The starting design was an 86-residue minibinder, modelled against a DUF695 domain-containing protein from Pseudomonadota.

Target: MIIQKQRTWLTANTEHEGFPIYFRRPDVRVAEFESLRPKYPVLLAVKHQLSQVKDNGLPEADYNDTLAPLDAALTDSFRDETDGLVALVETFAGKRTYYVYLASTFDTDNFMSGIAARFPQESLAWKRHDDPAWRLFNGYATDFGFA

Starting binder: SLEDILDYLIEEEKEEFKEEFPGAELLDISAEILEEIILSDGTRRLRVRLTITYRSKKPINIFKIPGRKAKVNELNLIIDLWVILP

The binder's fourth strand lay along the target's N-terminal stretch, pairing backbones with target I2, Q4, Q6, W9 and T11. Its first helix supplied salt bridges, from E13 and E16 to target K5 and from E20 to target R29. Binder I62 and F63 rested on a largely hydrophobic patch including target I21, F23, Y140 and F144.

All structures and binding outcomes here were computed, and none was measured. Each step mutated the incumbent, the best binder so far.

## Step 1: Positions 63, 69, 74 and 78

The mutations were F to W at position 63, K to H at 69, E to Q at 74 and I to F at 78. F63 had touched target I21 and Y140, K69 and E74 had grazed the target, and I78 had paired with target W9. When these were introduced, predicted binding declined sharply. No reliable pose emerged, leaving the cause unknown.

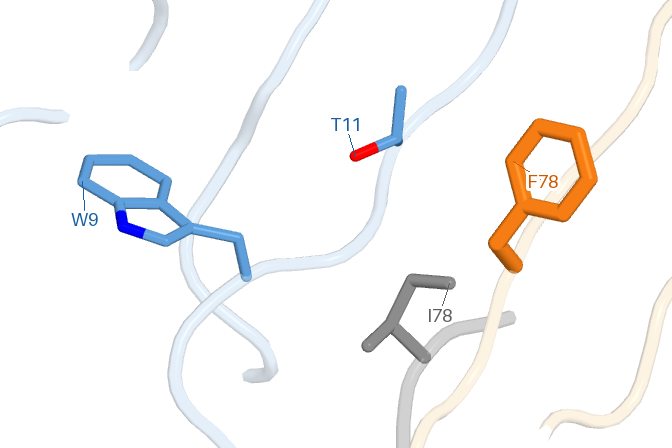
I to F at position 78 near target W9 and T11, with the old side chain gray, the new one orange and target residues blue. These views use one predicted model apiece and draw its polar contacts as dashes; the description keeps to bonds found in a majority of the models.

## Step 2: Positions 20, 63, 77 and 81

Next came E to Q at position 20, F to L at 63, L to F at 77 and L to D at 81. These residues had contacted, respectively, target R29, I21 and Y140, T8 and L10, and I3 and K5. Carrying all four, the binder was expected to attach far less firmly. Its placement was uncertain; losing a salt bridge and putting charge beside target I3 may both have hurt.

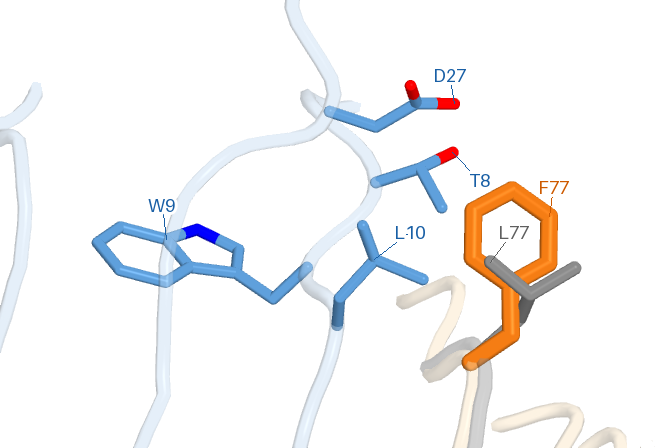
L to F at position 77, overlaid on the earlier pose near target T8, L10 and D27.

## Step 3: Position 79

I to T at position 79 replaced a fourth-strand residue that only brushed target T8. The variant behaved as an improved binder in the model and became the incumbent. T79 hydrogen-bonded to target T8 and packed against target K5, although binder W82 stopped packing against target Q6. Threonine probably suited this polar spot by keeping a strand-friendly branched shape while adding a hydroxyl.

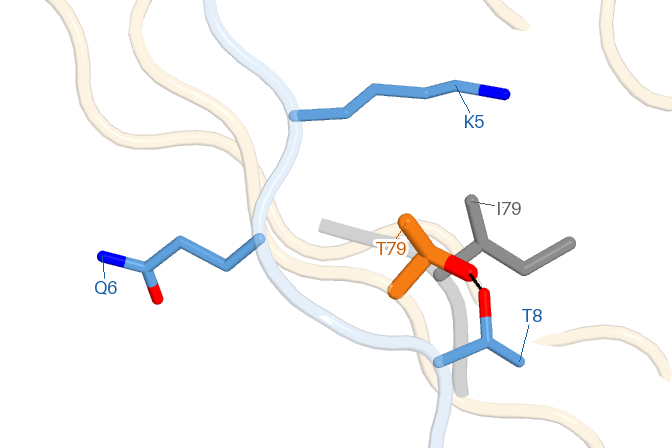
I to T at position 79, with target K5, Q6 and T8.

## Step 4: Position 80

D to T at position 80 altered a residue whose backbone paired with target Q6. When it was introduced, predicted binding fell steeply. No dependable pose remained. Threonine can make the same backbone bond, so the contacts did not explain this.

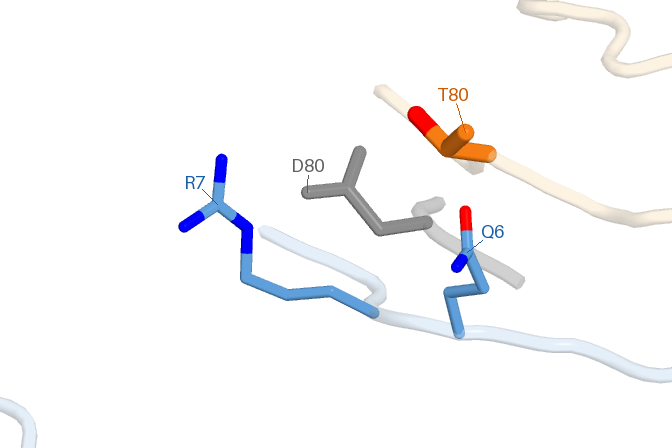
D to T at position 80, with target Q6 and R7.

## Step 5: Positions 16, 62, 63 and 75

This step combined E to K at position 16, I to V at 62, F to M at 63 and L to P at 75. E16 had bridged to target K5 and L75 had touched target A12; I62 and F63 now lacked steady contacts. The binder was expected to attach much less firmly and could not be placed reliably. Charge repulsion from target K5 and a strand-disrupting proline were both plausible causes.

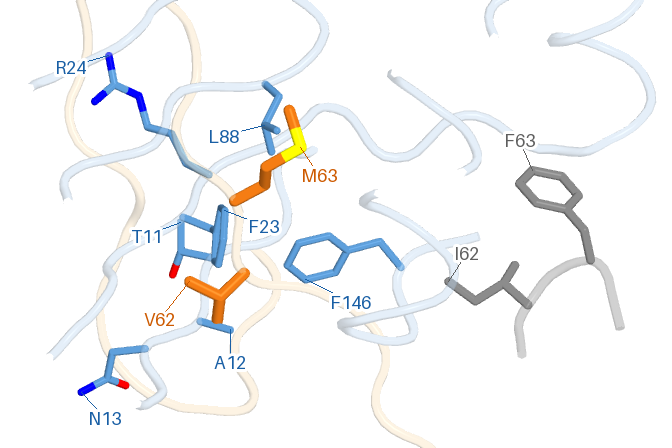
F to M at position 63 and I to V at 62, overlaid on the earlier pose near target A12 and F23.

## Step 6: Position 70

A to P at position 70 changed a fourth-strand residue with no consistent target contact. The variant was modelled as roughly equivalent to the incumbent and was not kept. P70 packed against target T14, apparently to little effect.

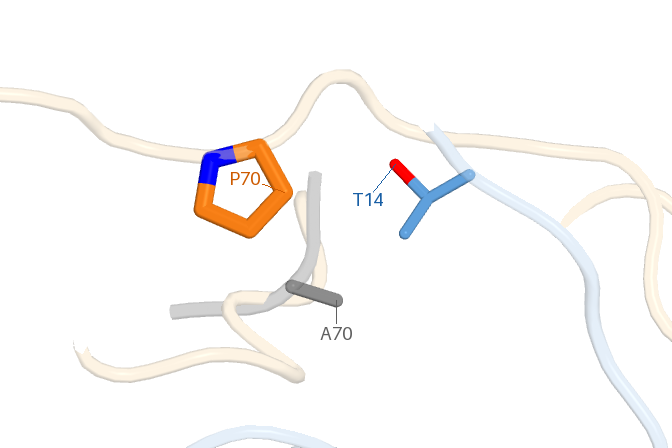
A to P at position 70, overlaid on the new pose beside target T14.

## Step 7: Positions 16, 21, 63 and 70

The mutations were E to D at position 16, F to N at 21, F to Y at 63 and A to F at 70. E16 had bridged to target K5, F21 had skimmed target R29, and the others had no stable partners. With these introduced, predicted binding declined greatly. Y63 reached target Y140 and F70 reached target E15 and H16, but D16 and N21 held no contacts. The shorter aspartate may have fallen short of target K5, though its effect was not isolated.

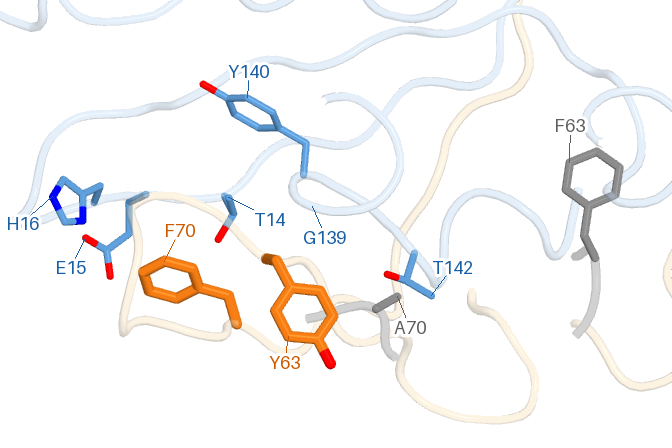
F to Y at position 63 and A to F at 70, overlaid on the new pose near target E15, H16 and Y140.

## Step 8: Positions 62, 68, 70 and 72

Here the mutations were I to R at position 62, R to Q at 68, A to L at 70 and V to H at 72. Only V72 had steady contacts, with target A12 and T14. Carrying these, the binder was predicted to attach far more weakly. No trustworthy pose was available to show why.

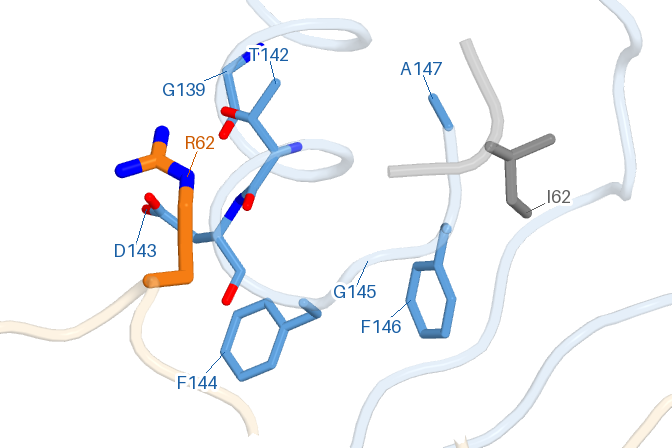
I to R at position 62, overlaid on the earlier pose near target D143 and F144.

## Step 9: Position 80

D to H at position 80 revisited the backbone partner of target Q6. The variant behaved as a compromised binder in the prediction. The pairing survived. Binder R47 gained a hydrogen bond to target Q6 and no longer sat near target R79, while binder V72 lost target A12. Since threonine also fared poorly, aspartate's negative charge may have mattered.

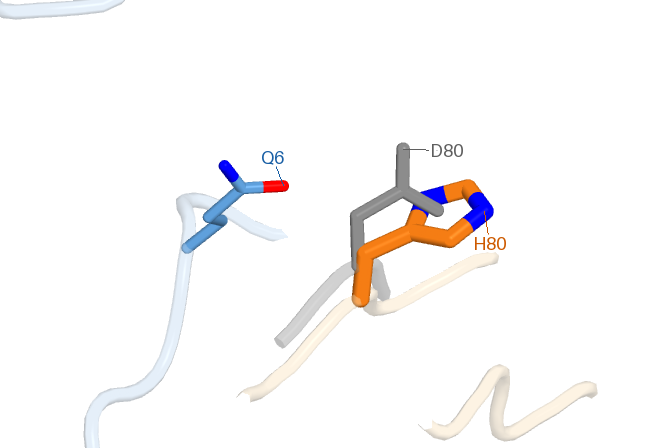
D to H at position 80, with target Q6.

## Step 10: Position 84

I to M at position 84 replaced a residue that paired with target I2 and packed against it. When it was introduced, predicted binding held about steady, and the incumbent stayed. M84 kept only the backbone bond, suggesting that the packing contributed little.

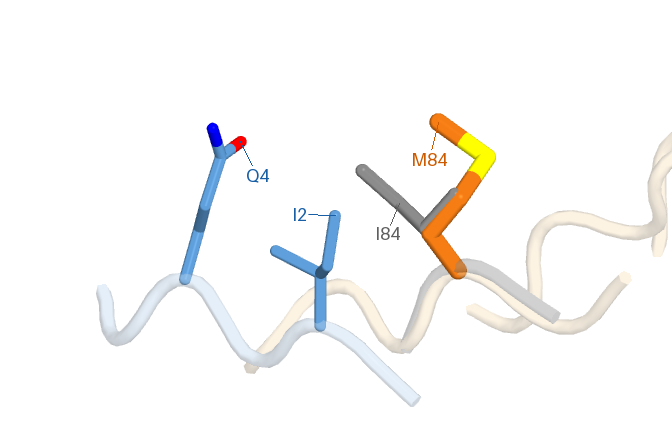
I to M at position 84, with target I2 and Q4.

## Step 11: Positions 21, 24, 28 and 73

This step brought F to Y at position 21, A to F at 24, D to S at 28 and N to L at 73. F21, in a loop, had grazed target R29; the others had no lasting contacts. Carrying these, the binder was expected to attach more firmly, and all four were kept.

Y21 hydrogen-bonded to target D27 and, with F24, packed against target G145; S28 made no steady contact. L73 lay against target N13, T14 and E15. New backbone bonds joined binder L73 and E74 to target N13 and binder K71 to target E15, while binder V72 lost its packing. Longer strand pairing and aromatic cover over the glycine probably helped, but no mutation could be credited alone.

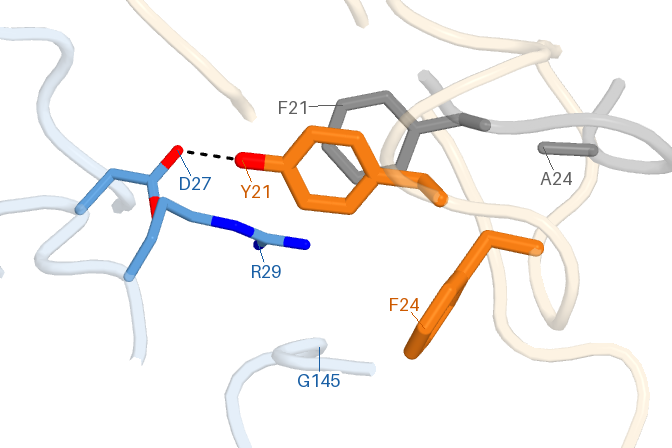
F to Y at position 21 and A to F at 24, with target D27, R29 and G145.

## Step 12: Positions 13, 61, 71 and 77

The mutations were E to D at position 13, N to H at 61, K to R at 71 and L to V at 77. The old residues had engaged, respectively, target K5, D143, E15, and T8 with L10. The variant was modelled as a severely compromised binder, with no convincing pose. Shorter side chains at 13 and 77 may have lost their reach.

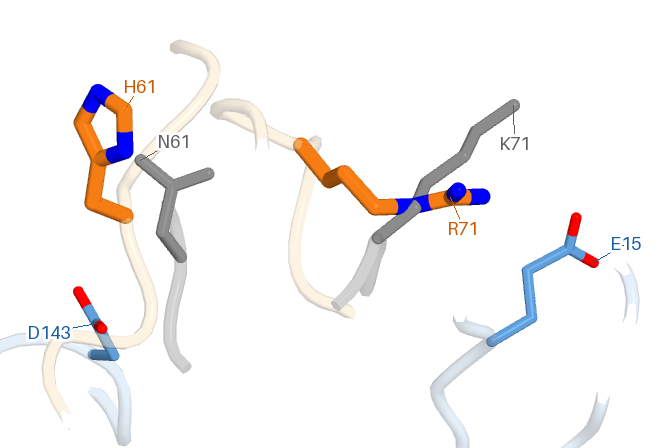
K to R at position 71 and N to H at 61, overlaid on the earlier pose near target E15 and D143.

## Step 13: Position 77

L to R at position 77 changed a residue packed against target T8 and L10. When it was introduced, predicted binding improved, giving a new incumbent. R77 kept both contacts and added a salt bridge to target D27. Arginine's long stem presumably stood in for leucine while its charged tip reached the acid. Elsewhere, binder F63 gained target A12 and binder K64 a backbone hydrogen bond to target D143.

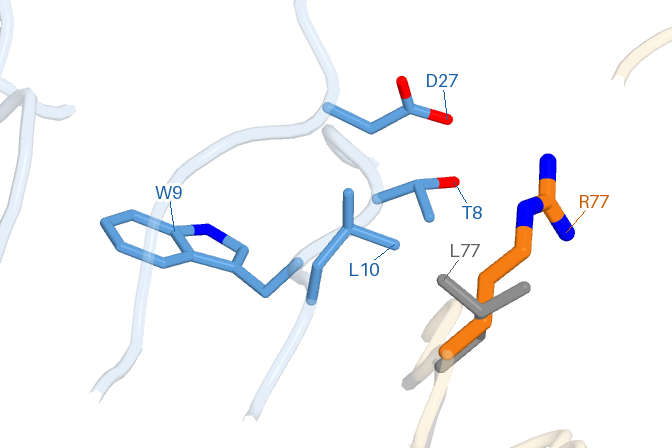
L to R at position 77, with target T8, L10 and D27.

## Step 14: Position 71

K to P at position 71 altered the backbone partner of target E15. Carrying it, the binder was expected to attach far less firmly. P71 bonded to target T14 instead, and binder F63 lost target A12, D143 and F144. Proline lacks a backbone NH and probably disrupted the strand pairing.

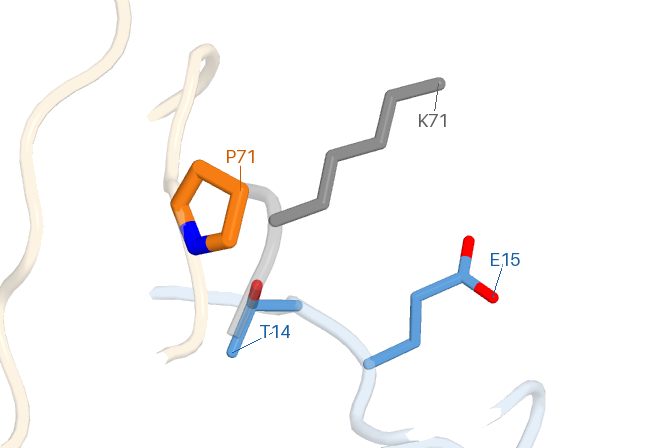
K to P at position 71, with target T14 and E15.

## Step 15: Position 62

I to M at position 62 replaced a third-strand residue that just brushed target D143. The variant was computed to be about equivalent and was dropped. M62 was equally peripheral, which probably explained the tie.

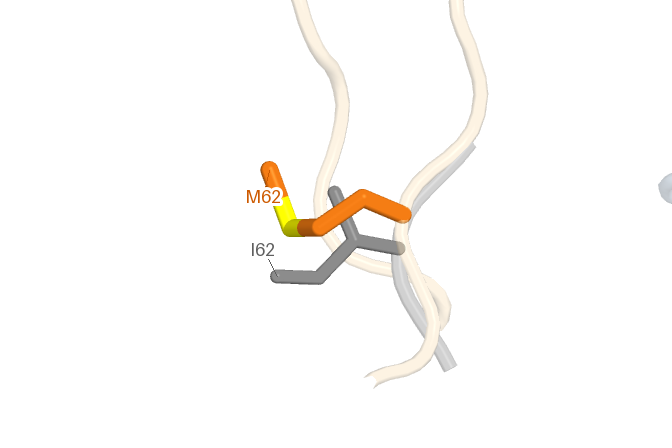
I to M at position 62, with no target residue close enough to draw.

## Step 16: Position 70

A to Y at position 70 enlarged a residue now lightly touching target T14, E15 and I21. When it was introduced, predicted binding declined. Y70 packed against target T14, I21 and F23, but binder K64 lost its bond to target D143. The large ring may have displaced its neighbors, where the compact proline had been tolerated.

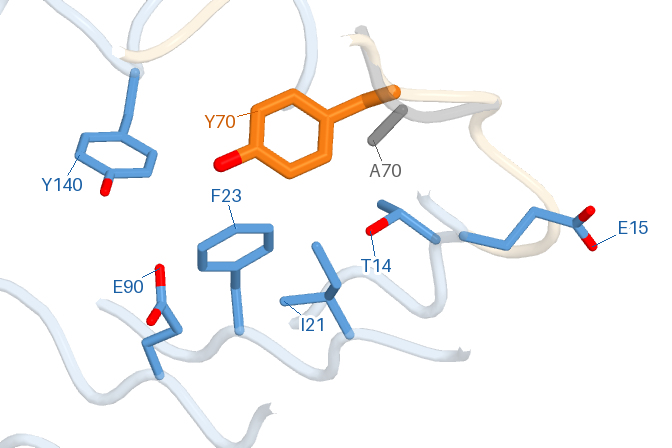
A to Y at position 70, with target T14, I21 and F23.

## Step 17: Position 83

V to I at position 83 added one carbon to a residue resting on target M1. The binder was expected to attach much less firmly. I83 also reached target I3, but binder L9 lost that contact, and binder E20 and Y21 lost hydrogen bonds to target R29. The extra bulk may have nudged the first helix away, outweighing new contacts by binder I62.

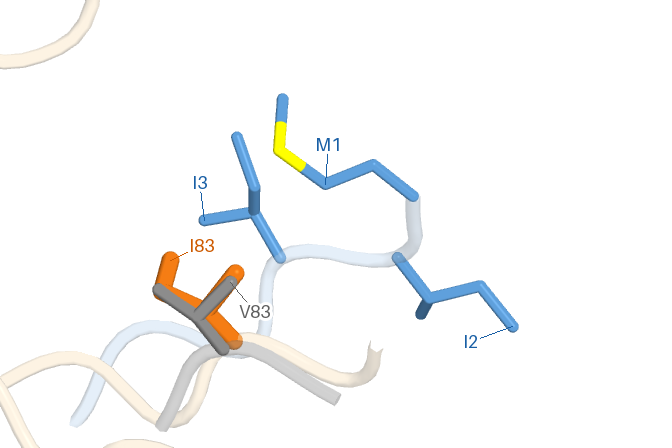
V to I at position 83, with target M1, I2 and I3.

## Step 18: Position 74

E to M at position 74 changed a residue that paired with and lay against target N13. The variant behaved much like the incumbent in the model and was not adopted. M74 kept both contacts, suggesting that the charge mattered little.

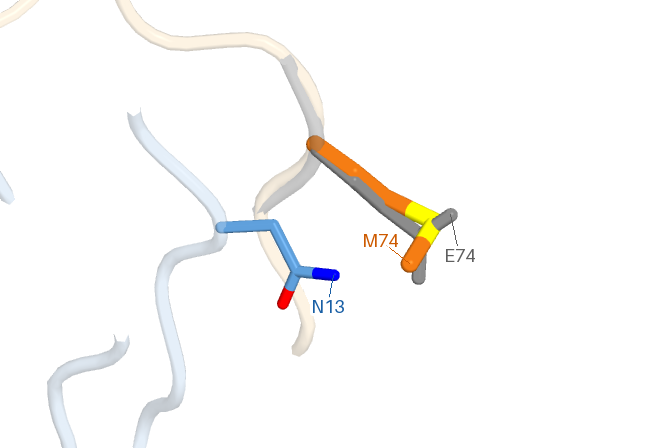
E to M at position 74, with target N13.

## Step 19: Positions 13, 16, 54 and 84

The mutations were E to Q at position 13, E to D at 16, Y to R at 54 and I to L at 84. Both glutamates had bridged to target K5, Y54 had hydrogen-bonded to target F144's backbone, and I84 had contacted target I2 and Q4. When these were introduced, predicted binding dropped sharply, and no reliable pose remained. Disturbing both salt bridges was one plausible cause.

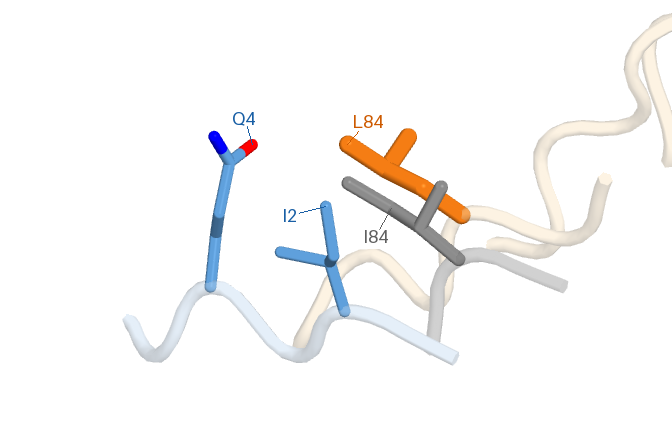
I to L at position 84, with target I2 and Q4.

## What the target wants

The best design came from step 13 and carried Y21, F24, S28, L73, R77 and T79. It was predicted to bind far better than the start, with a confidently modelled interface.

Final binder: SLEDILDYLIEEEKEEFKEEYPGFELLSISAEILEEIILSDGTRRLRVRLTITYRSKKPINIFKIPGRKAKVLELNRITDLWVILP

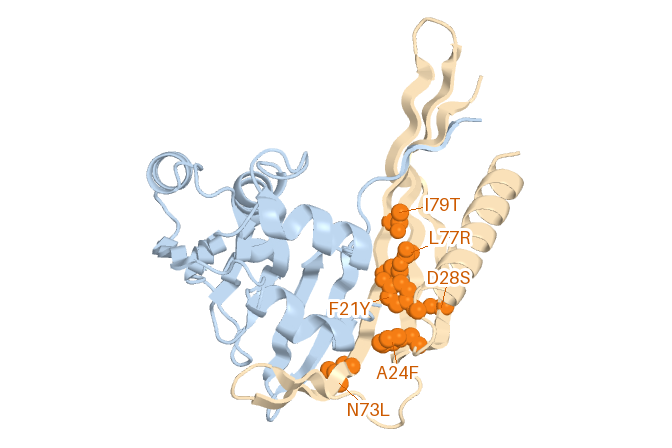
The final complex, with the target pale blue, the binder pale orange and side chains that differ from the start as orange spheres.

The predictions favored a long binder strand, from position 71 to 84, paired with the target between E15 and I2. Along it they favored threonine at 79 for target T8, arginine at 77 for target L10 and D27, aspartate at 80 and compact valine at 83 beside target M1.

Around that strand, the favored design kept glutamates at 13, 16 and 20 for target K5 and R29, and hydrophobic residues at 63 and 65 against target F23, Y140 and F144. Aromatics at 21 and 24 over target G145, with leucine at 73, were supported only as part of a group.

Positions 62, 74 and 84 each tolerated methionine. The predictions disfavored proline at 71, tyrosine at 70, threonine or histidine at 80 and isoleucine at 83. Every combination altering those three glutamates also fared badly, although none was tested alone.